Minibinder substitutions against a META domain-containing protein

The starting design is a 63-residue helical minibinder that lays its second helix, the following loop and the start of its third helix across strands and loops of a META domain-containing protein from Rhodovastum atsumiense. All structures and binding effects described here are computed, not measured.

Target sequence: MGDKLSQDEFSLLRDGLENHRWLLVSYGGHPVLDGTRITAAFRDGRVSGTAGCNSYSASYERSARELDIGPAISTRIYCTGPEGVMTQERDYLGLLESAARYRVGGDRLTIADATGYSILEYRQSIDL

Starting design: MSKFEKMFEEFKEIKKQNPGKSPQFYHELALDLNFKYYGTDWEMFLRFLARINKEFGKMFEVQ

Predicted structure:
Amino acid sequence: MGDKLSQDEFSLLRDGLENHRWLLVSYGGHPVLDGTRITAAFRDGRVSGTAGCNSYSASYERSARELDIGPAISTRIYCTGPEGVMTQERDYLGLLESAARYRVGGDRLTIADATGYSILEYRQSIDL
Amino acid sequence: MSKFEKMFEEFKEIKKQNPGKSPQFYHELALDLNFKYYGTDWEMFLRFLARINKEFGKMFEVQ
């Protein structure tokens, strides 16, 4: 392949991190609490989604397999249930801010910290 | 109608068809619609939440 990509090749390159909705499967080795959803979508230099109770946003930059996510801002709702949802939200956003690398394979996104440990695992969400 | 007005009208229609849902349902609906129309634009999302609060009474905490 020369310097020109076909439309099909261009579409495959766009199947990576950006322009998909990712549903969190685990954070720091913990499963996501039943009855909650945590999501991420990466687009136009910002990641946003729900962190279980609140919606959040942060800047991001990426190159190759590196990912740098800035401090998250969020809505300020207090959810009383399920038990642990606010702790989960805090822990998730903290891990997200510690992101250093990512890998997309199939319908899976894995984010690792600077030491190389996998800290977040997502599946690509089928939108309703 | 403007793009923002179309998004707001879509929220109203879906809420009308889905009464009695949890506050989280409507919060996530707003986020999903904002993603559809404006992607990850957080300022637009906060503006959208504020507009919803004006129409329906305070449904969401907005900064």

On helix 2, binder Q24 and H27 form hydrogen bonds, E28 and D32 pair with target R37 and R21, and L31 and F35 rest on the target's strands. Binder T40 meets target R43 and R46, while binder W42 lies across target S55 to S57 and I73 to T75. Below, residues belong to the binder unless marked as the target's.

Round 1. If the binder is given Q24->W, it is expected to bind the target worse. Q24, on helix 2, hydrogen-bonds to the backbone of target C53. The variant cannot be placed reliably, but a bulky indole may be unable to reproduce that bond.

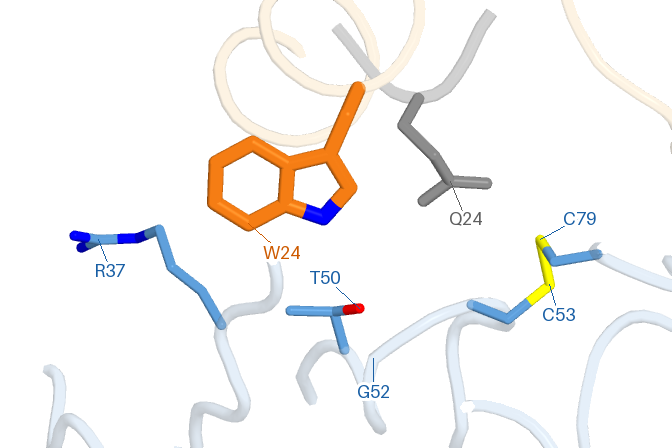
Q24->W near target G52, C53 and C79, with the old side chain gray, the new one orange and target residues blue. Here and below, any dashes link polar atoms that lie close in one sampled model; only those that persist from model to model count as bonds in the text.

Round 2. Swapped into the running best, W42->T is predicted to impair binding severely. W42 spans the target strand at S55 to S57 and the loop at I73 to T75. Threonine is presumably too small to cover both, and no dependable complex emerges.

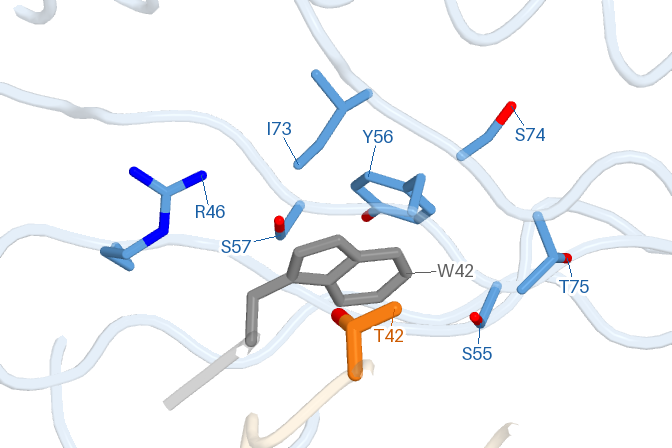
W42->T beside target S55 to S57 and I73 to T75.

Round 3. F35->A weakens predicted binding. The ring of F35, late in helix 2, rests against target A41. The variant's placement is uncertain, though a lone methyl probably leaves that nonpolar spot uncovered.

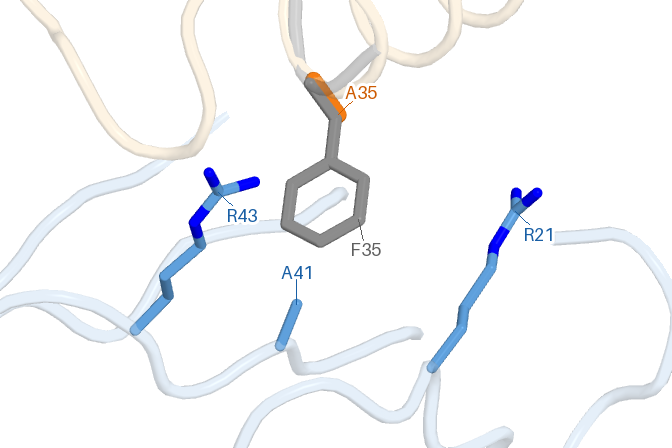
F35->A with target R21, A41 and R43.

Round 4. For the variant with Q24->K, D32->V, F45->L and Q63->R, we'd expect binding to be far weaker than the running best's. The original residues meet target C53, R21, S55 and R76, respectively. Losing a salt bridge while adding positive charge may suit this arginine-rich surface poorly, but the complex is unresolved and no single substitution can be blamed.

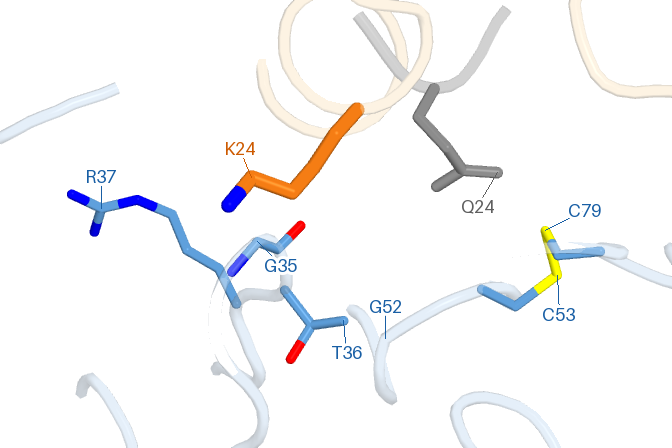
Q24->K near target R37, G52, C53 and C79.

Round 5. Relative to the running best, the L31->I variant is predicted to bind worse. L31, midway along helix 2, lies over target G49, T50 and S55. Isoleucine branches closer to the backbone and may fit this strand surface less well, although there is no trustworthy structure to check.

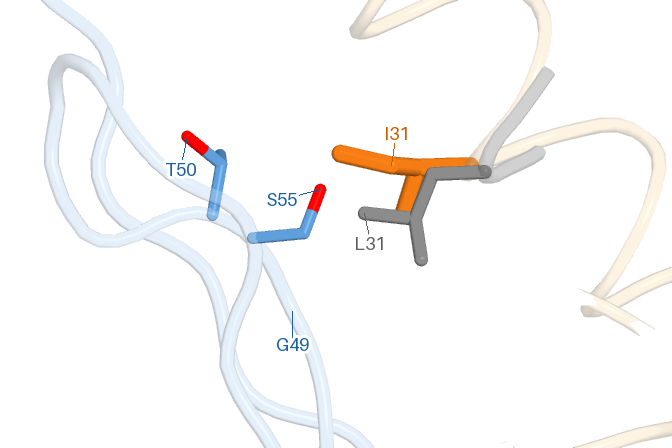
L31->I over target G49, T50 and S55.

Round 6. With H27->S and W42->M, predicted binding deteriorates relative to the running best. H27 hydrogen-bonds to target S55 and touches target T75 and I77, adjoining the patch under W42. The new contacts are unclear; removing both rings plausibly reduces the surface buried.

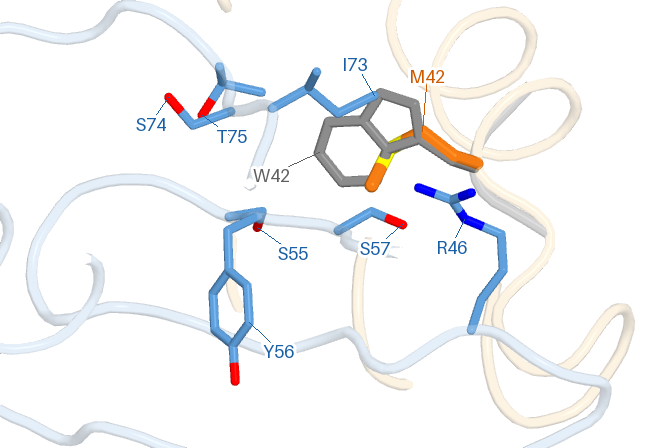
W42->M, overlaid on the earlier design's pose, with target S55 to S57 and I73 to T75.

Round 7. Given E28->K and F45->E, the binder is expected to bind much worse. E28 forms a salt bridge with target R37, and F45, on helix 3, leans on target S55. No reliable arrangement is found. Repulsion at position 28 or a buried charge at position 45 could each contribute.

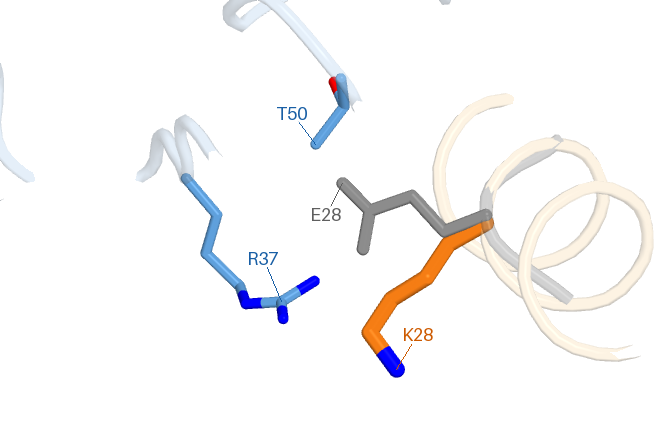
E28->K, overlaid on the earlier design's pose, with target R37 and T50.

Round 8. Swapped into the running best, H27->L boosts predicted binding. Leucine gives up the hydrogen bond to target S55, stays against target T75 and I77, and reaches target N54. Q24 also trades its bond to the target C53 backbone for contact with target C79. Nonpolar fit seems to matter more here than histidine's polarity, and L27 is carried forward.

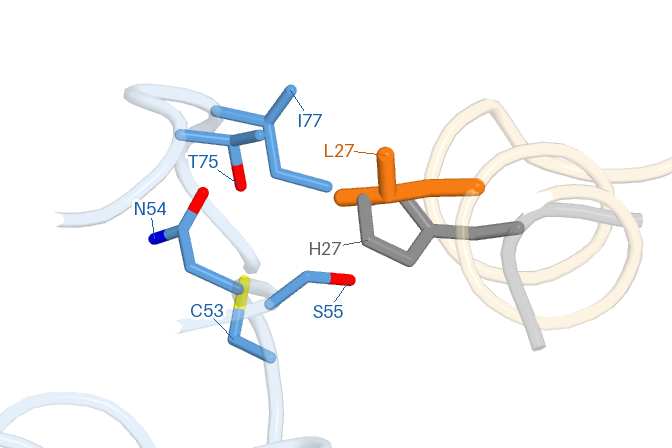
H27->L among target N54, S55, T75 and I77.

Round 9. T40->N weakens modelled binding. In the loop, T40 nestles against target A41, R43, R46 and S48, bonding to the backbone of both arginines. Asparagine keeps those bonds and adds others to target A41 and S48, yet fits closely only against target R46. The extra bonds apparently do not repay the lost packing.

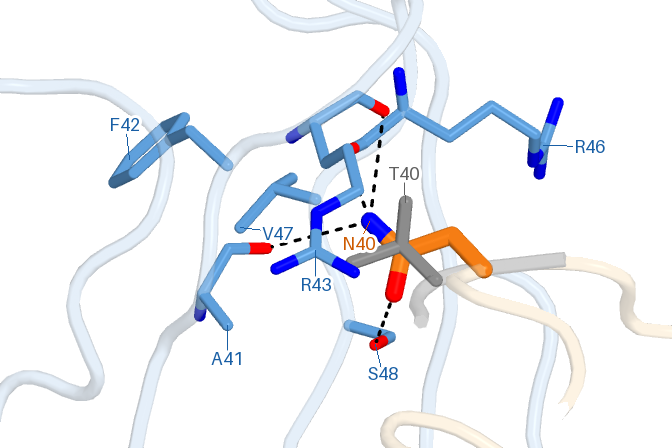
T40->N with target A41, R43, R46 and S48.

Round 10. For the Q63->R variant, we'd expect binding on par with the running best's. The terminal glutamine touches target R76, and arginine puts a like charge beside it. A mobile chain end may tolerate the repulsion. Q63 stays.

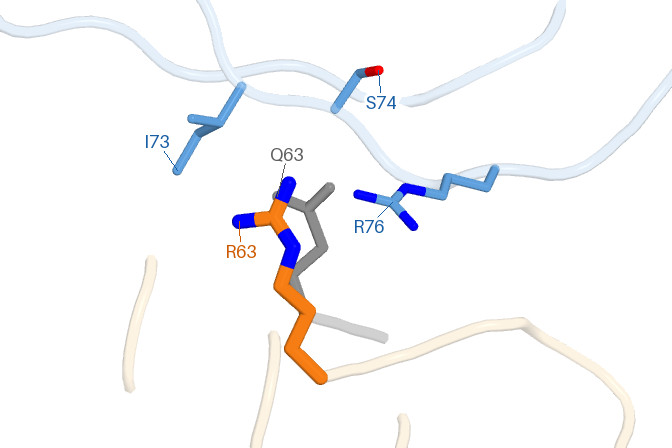
Q63->R near target I73, S74 and R76.

Round 11. Relative to the running best, the variant with E28->Q and T40->V is predicted to bind better. Q28 exchanges the salt bridge to target R37 for hydrogen bonds to target T50 and the target G52 backbone, while D32 picks up that arginine. V40 loses threonine's backbone bonds but remains against target A41, R43 and R46. Their separate effects are unknown, and both are carried forward.

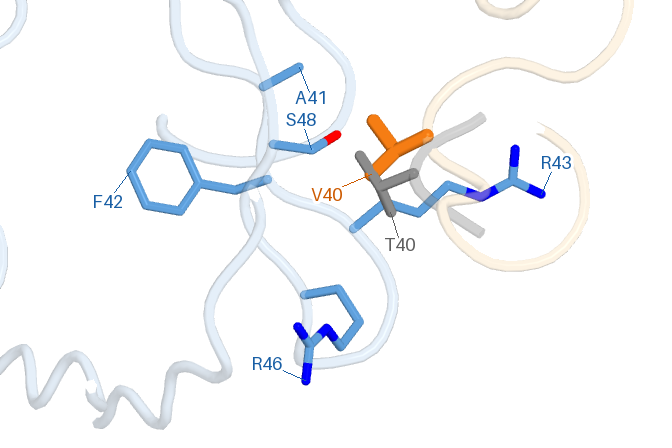
T40->V with target A41, R43, R46 and S48.

Round 12. With Q28->F, computed binding deteriorates sharply against the running best. The ring contacts target R37 and T50 but cannot make glutamine's hydrogen bonds to target T50 and G52, and Q63 loses a backbone bond to target S74. Position 28 appears to need a polar group.

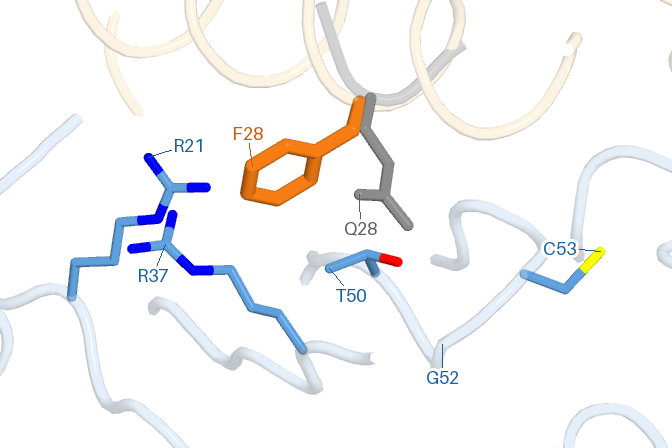
Q28->F beside target R37, T50 and G52.

Round 13. If the binder is given Y38->P, it is expected to bind far worse. Y38 only grazes target R43, so its contacts do not explain the drop, and the variant has no well-defined placement. Proline may distort the end of helix 2 and the loop beyond it.

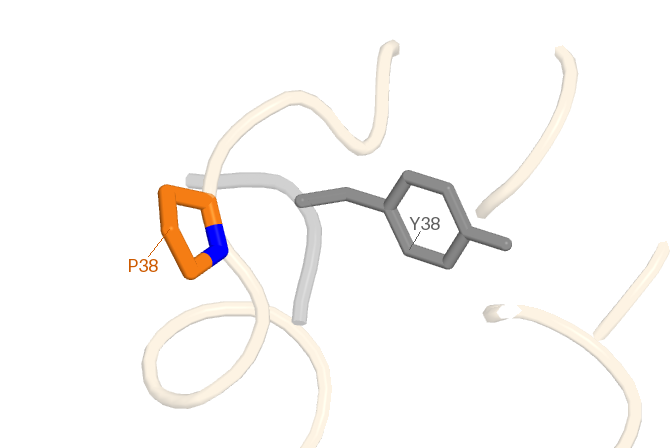
Y38->P, overlaid on the earlier design's pose, with no target residue near enough to draw.

Round 14. Swapped into the running best, F35->L and V40->A are predicted to impair binding greatly. F35 lies against target R21 and L128, and V40 against target A41, R43 and R46. Shrinking both may loosen this end of the interface, though how the variant sits is uncertain.

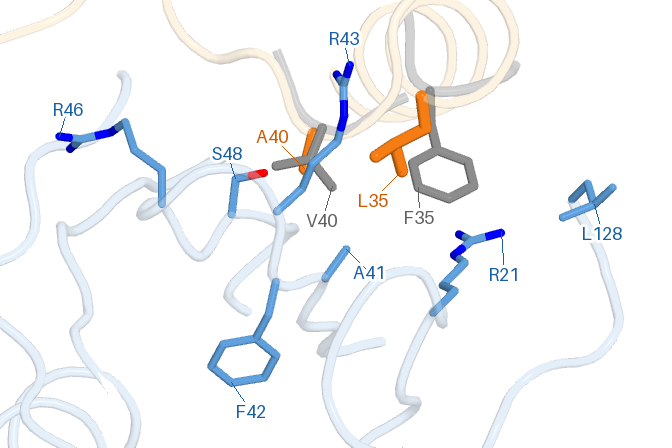
V40->A and F35->L with target R21, A41, R43, R46 and L128.

Round 15. Together, F45->Y, E61->D, V62->N and Q63->W weaken predicted binding. Y45 adds a hydrogen bond to target S55, W63 spreads over target S55 and I73 to T75, and N62 finds no lasting partner. Positions 61 and 63 lose their backbone bonds to target R76 and S74, and W42 leaves target I73. These losses may outweigh the gains.

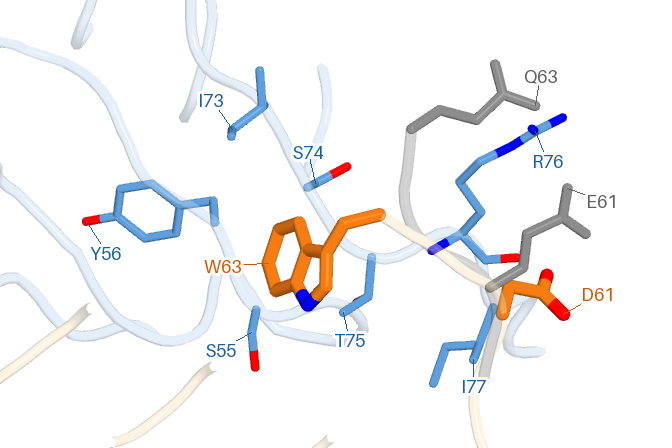
Q63->W and E61->D along target S55 and I73 to I77.

Round 16. For the L31->D variant, we'd expect binding to be stronger than the running best's. Leucine sits on target G49 and T50, whereas aspartate forms a salt bridge with target R21. F35 regains target A41, and W42 gains target S74. Charge pairing seems worth more here than an aliphatic side chain, and D31 is carried forward.

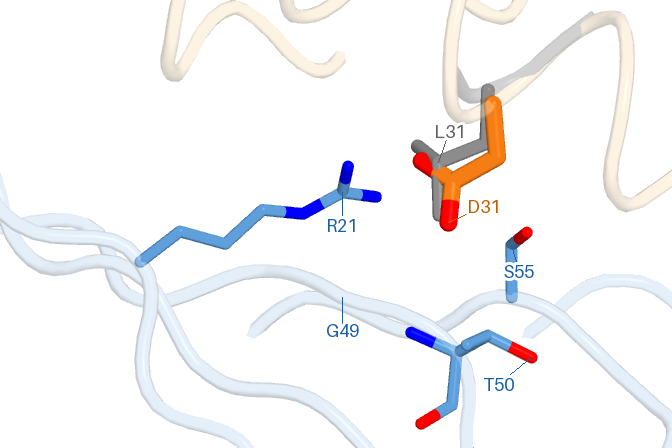
L31->D with target R21, G49, T50 and S55.

Round 17. Relative to the running best, the variant with P23->T, N34->R, V40->T and E61->D is predicted to bind better. T23 settles against target I77, which proline only brushed, and R34 hydrogen-bonds to target S48, where asparagine had no stable contact. T40 restores a bond to the target R43 backbone and adds target F42. D61 still touches target R76 but loses the backbone bond. All are carried forward, with no way to divide the credit.

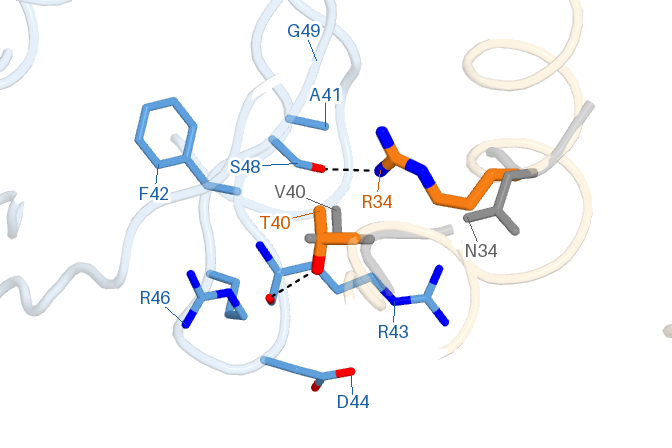
V40->T and N34->R near target A41 to R43, R46 and S48.

Round 18. With V62->Y, predicted binding stays about level with the running best. V62, in the tail, has no consistent partner, while tyrosine reaches target T75. That peripheral contact seems to add little, and V62 stays.

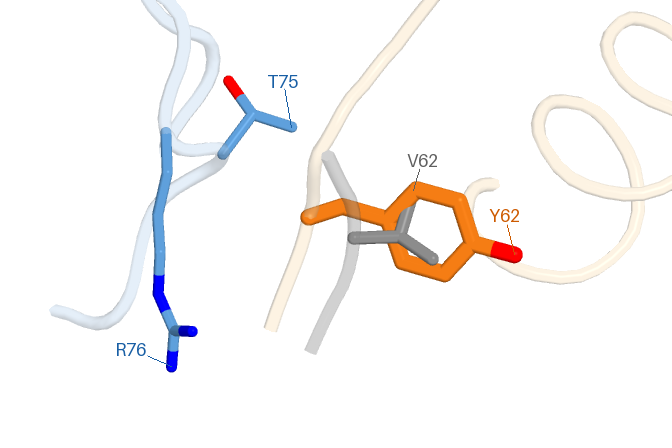
V62->Y beside target T75 and R76.

Round 19. If the binder is given T40->W, it is expected to bind much worse. Threonine fits among target A41, F42, R43 and R46 and bonds to the target R43 backbone. Tryptophan probably overfills the site, and the variant yields no convincing complex.

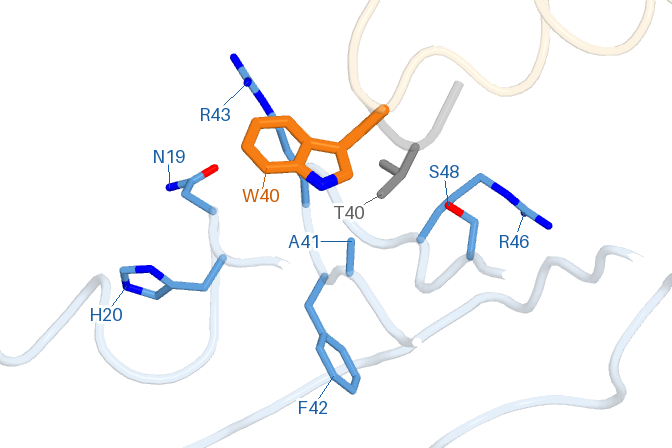
T40->W with target A41, F42, R43 and R46.

The best design overall comes from round 17 and is predicted to bind far better than the start, with a confidently modelled interface. It carries P23->T, H27->L, E28->Q, L31->D, N34->R and E61->D; position 40 is back to threonine.

Final design: MSKFEKMFEEFKEIKKQNPGKSTQFYLQLADDLRFKYYGTDWEMFLRFLARINKEFGKMFDVQ

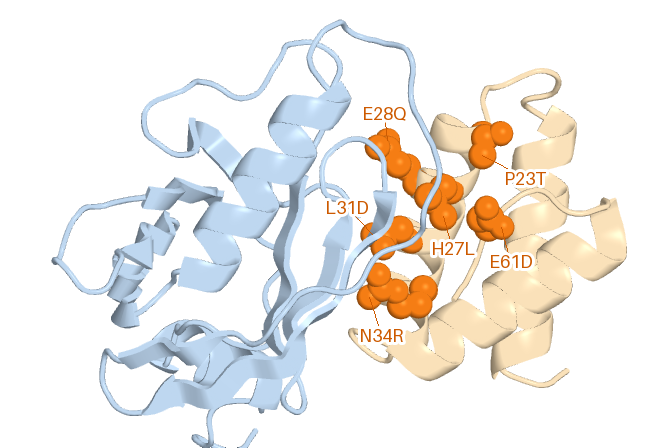
The final complex, with the target pale blue, the binder pale orange and side chains that differ from the start as orange spheres.

The predictions favor a helix 2 whose chemistry follows the surface beneath it: leucine at 27 against target T75 and I77, polar glutamines at 24 and 28 near target G52, and acids at 31 and 32 facing the target's R21 and R37. They also favor large aromatics at 35, over target A41, and especially at 42, bridging a target strand and loop. Position 40 does best with compact, branched threonine or valine. T23, Q28, R34 and D61 enter only alongside other substitutions, so their individual benefit is unproven.

The predictions disfavor shrinking F35 or W42, bulky rings at 24, 28 or 40, isoleucine at 31, asparagine at 40 and proline at 38. Combinations that put lysine at 24 or 28 also fare badly. Single substitutions at 62 and 63 change little, and an added hydrogen bond is no assurance of better predicted binding when it costs close packing.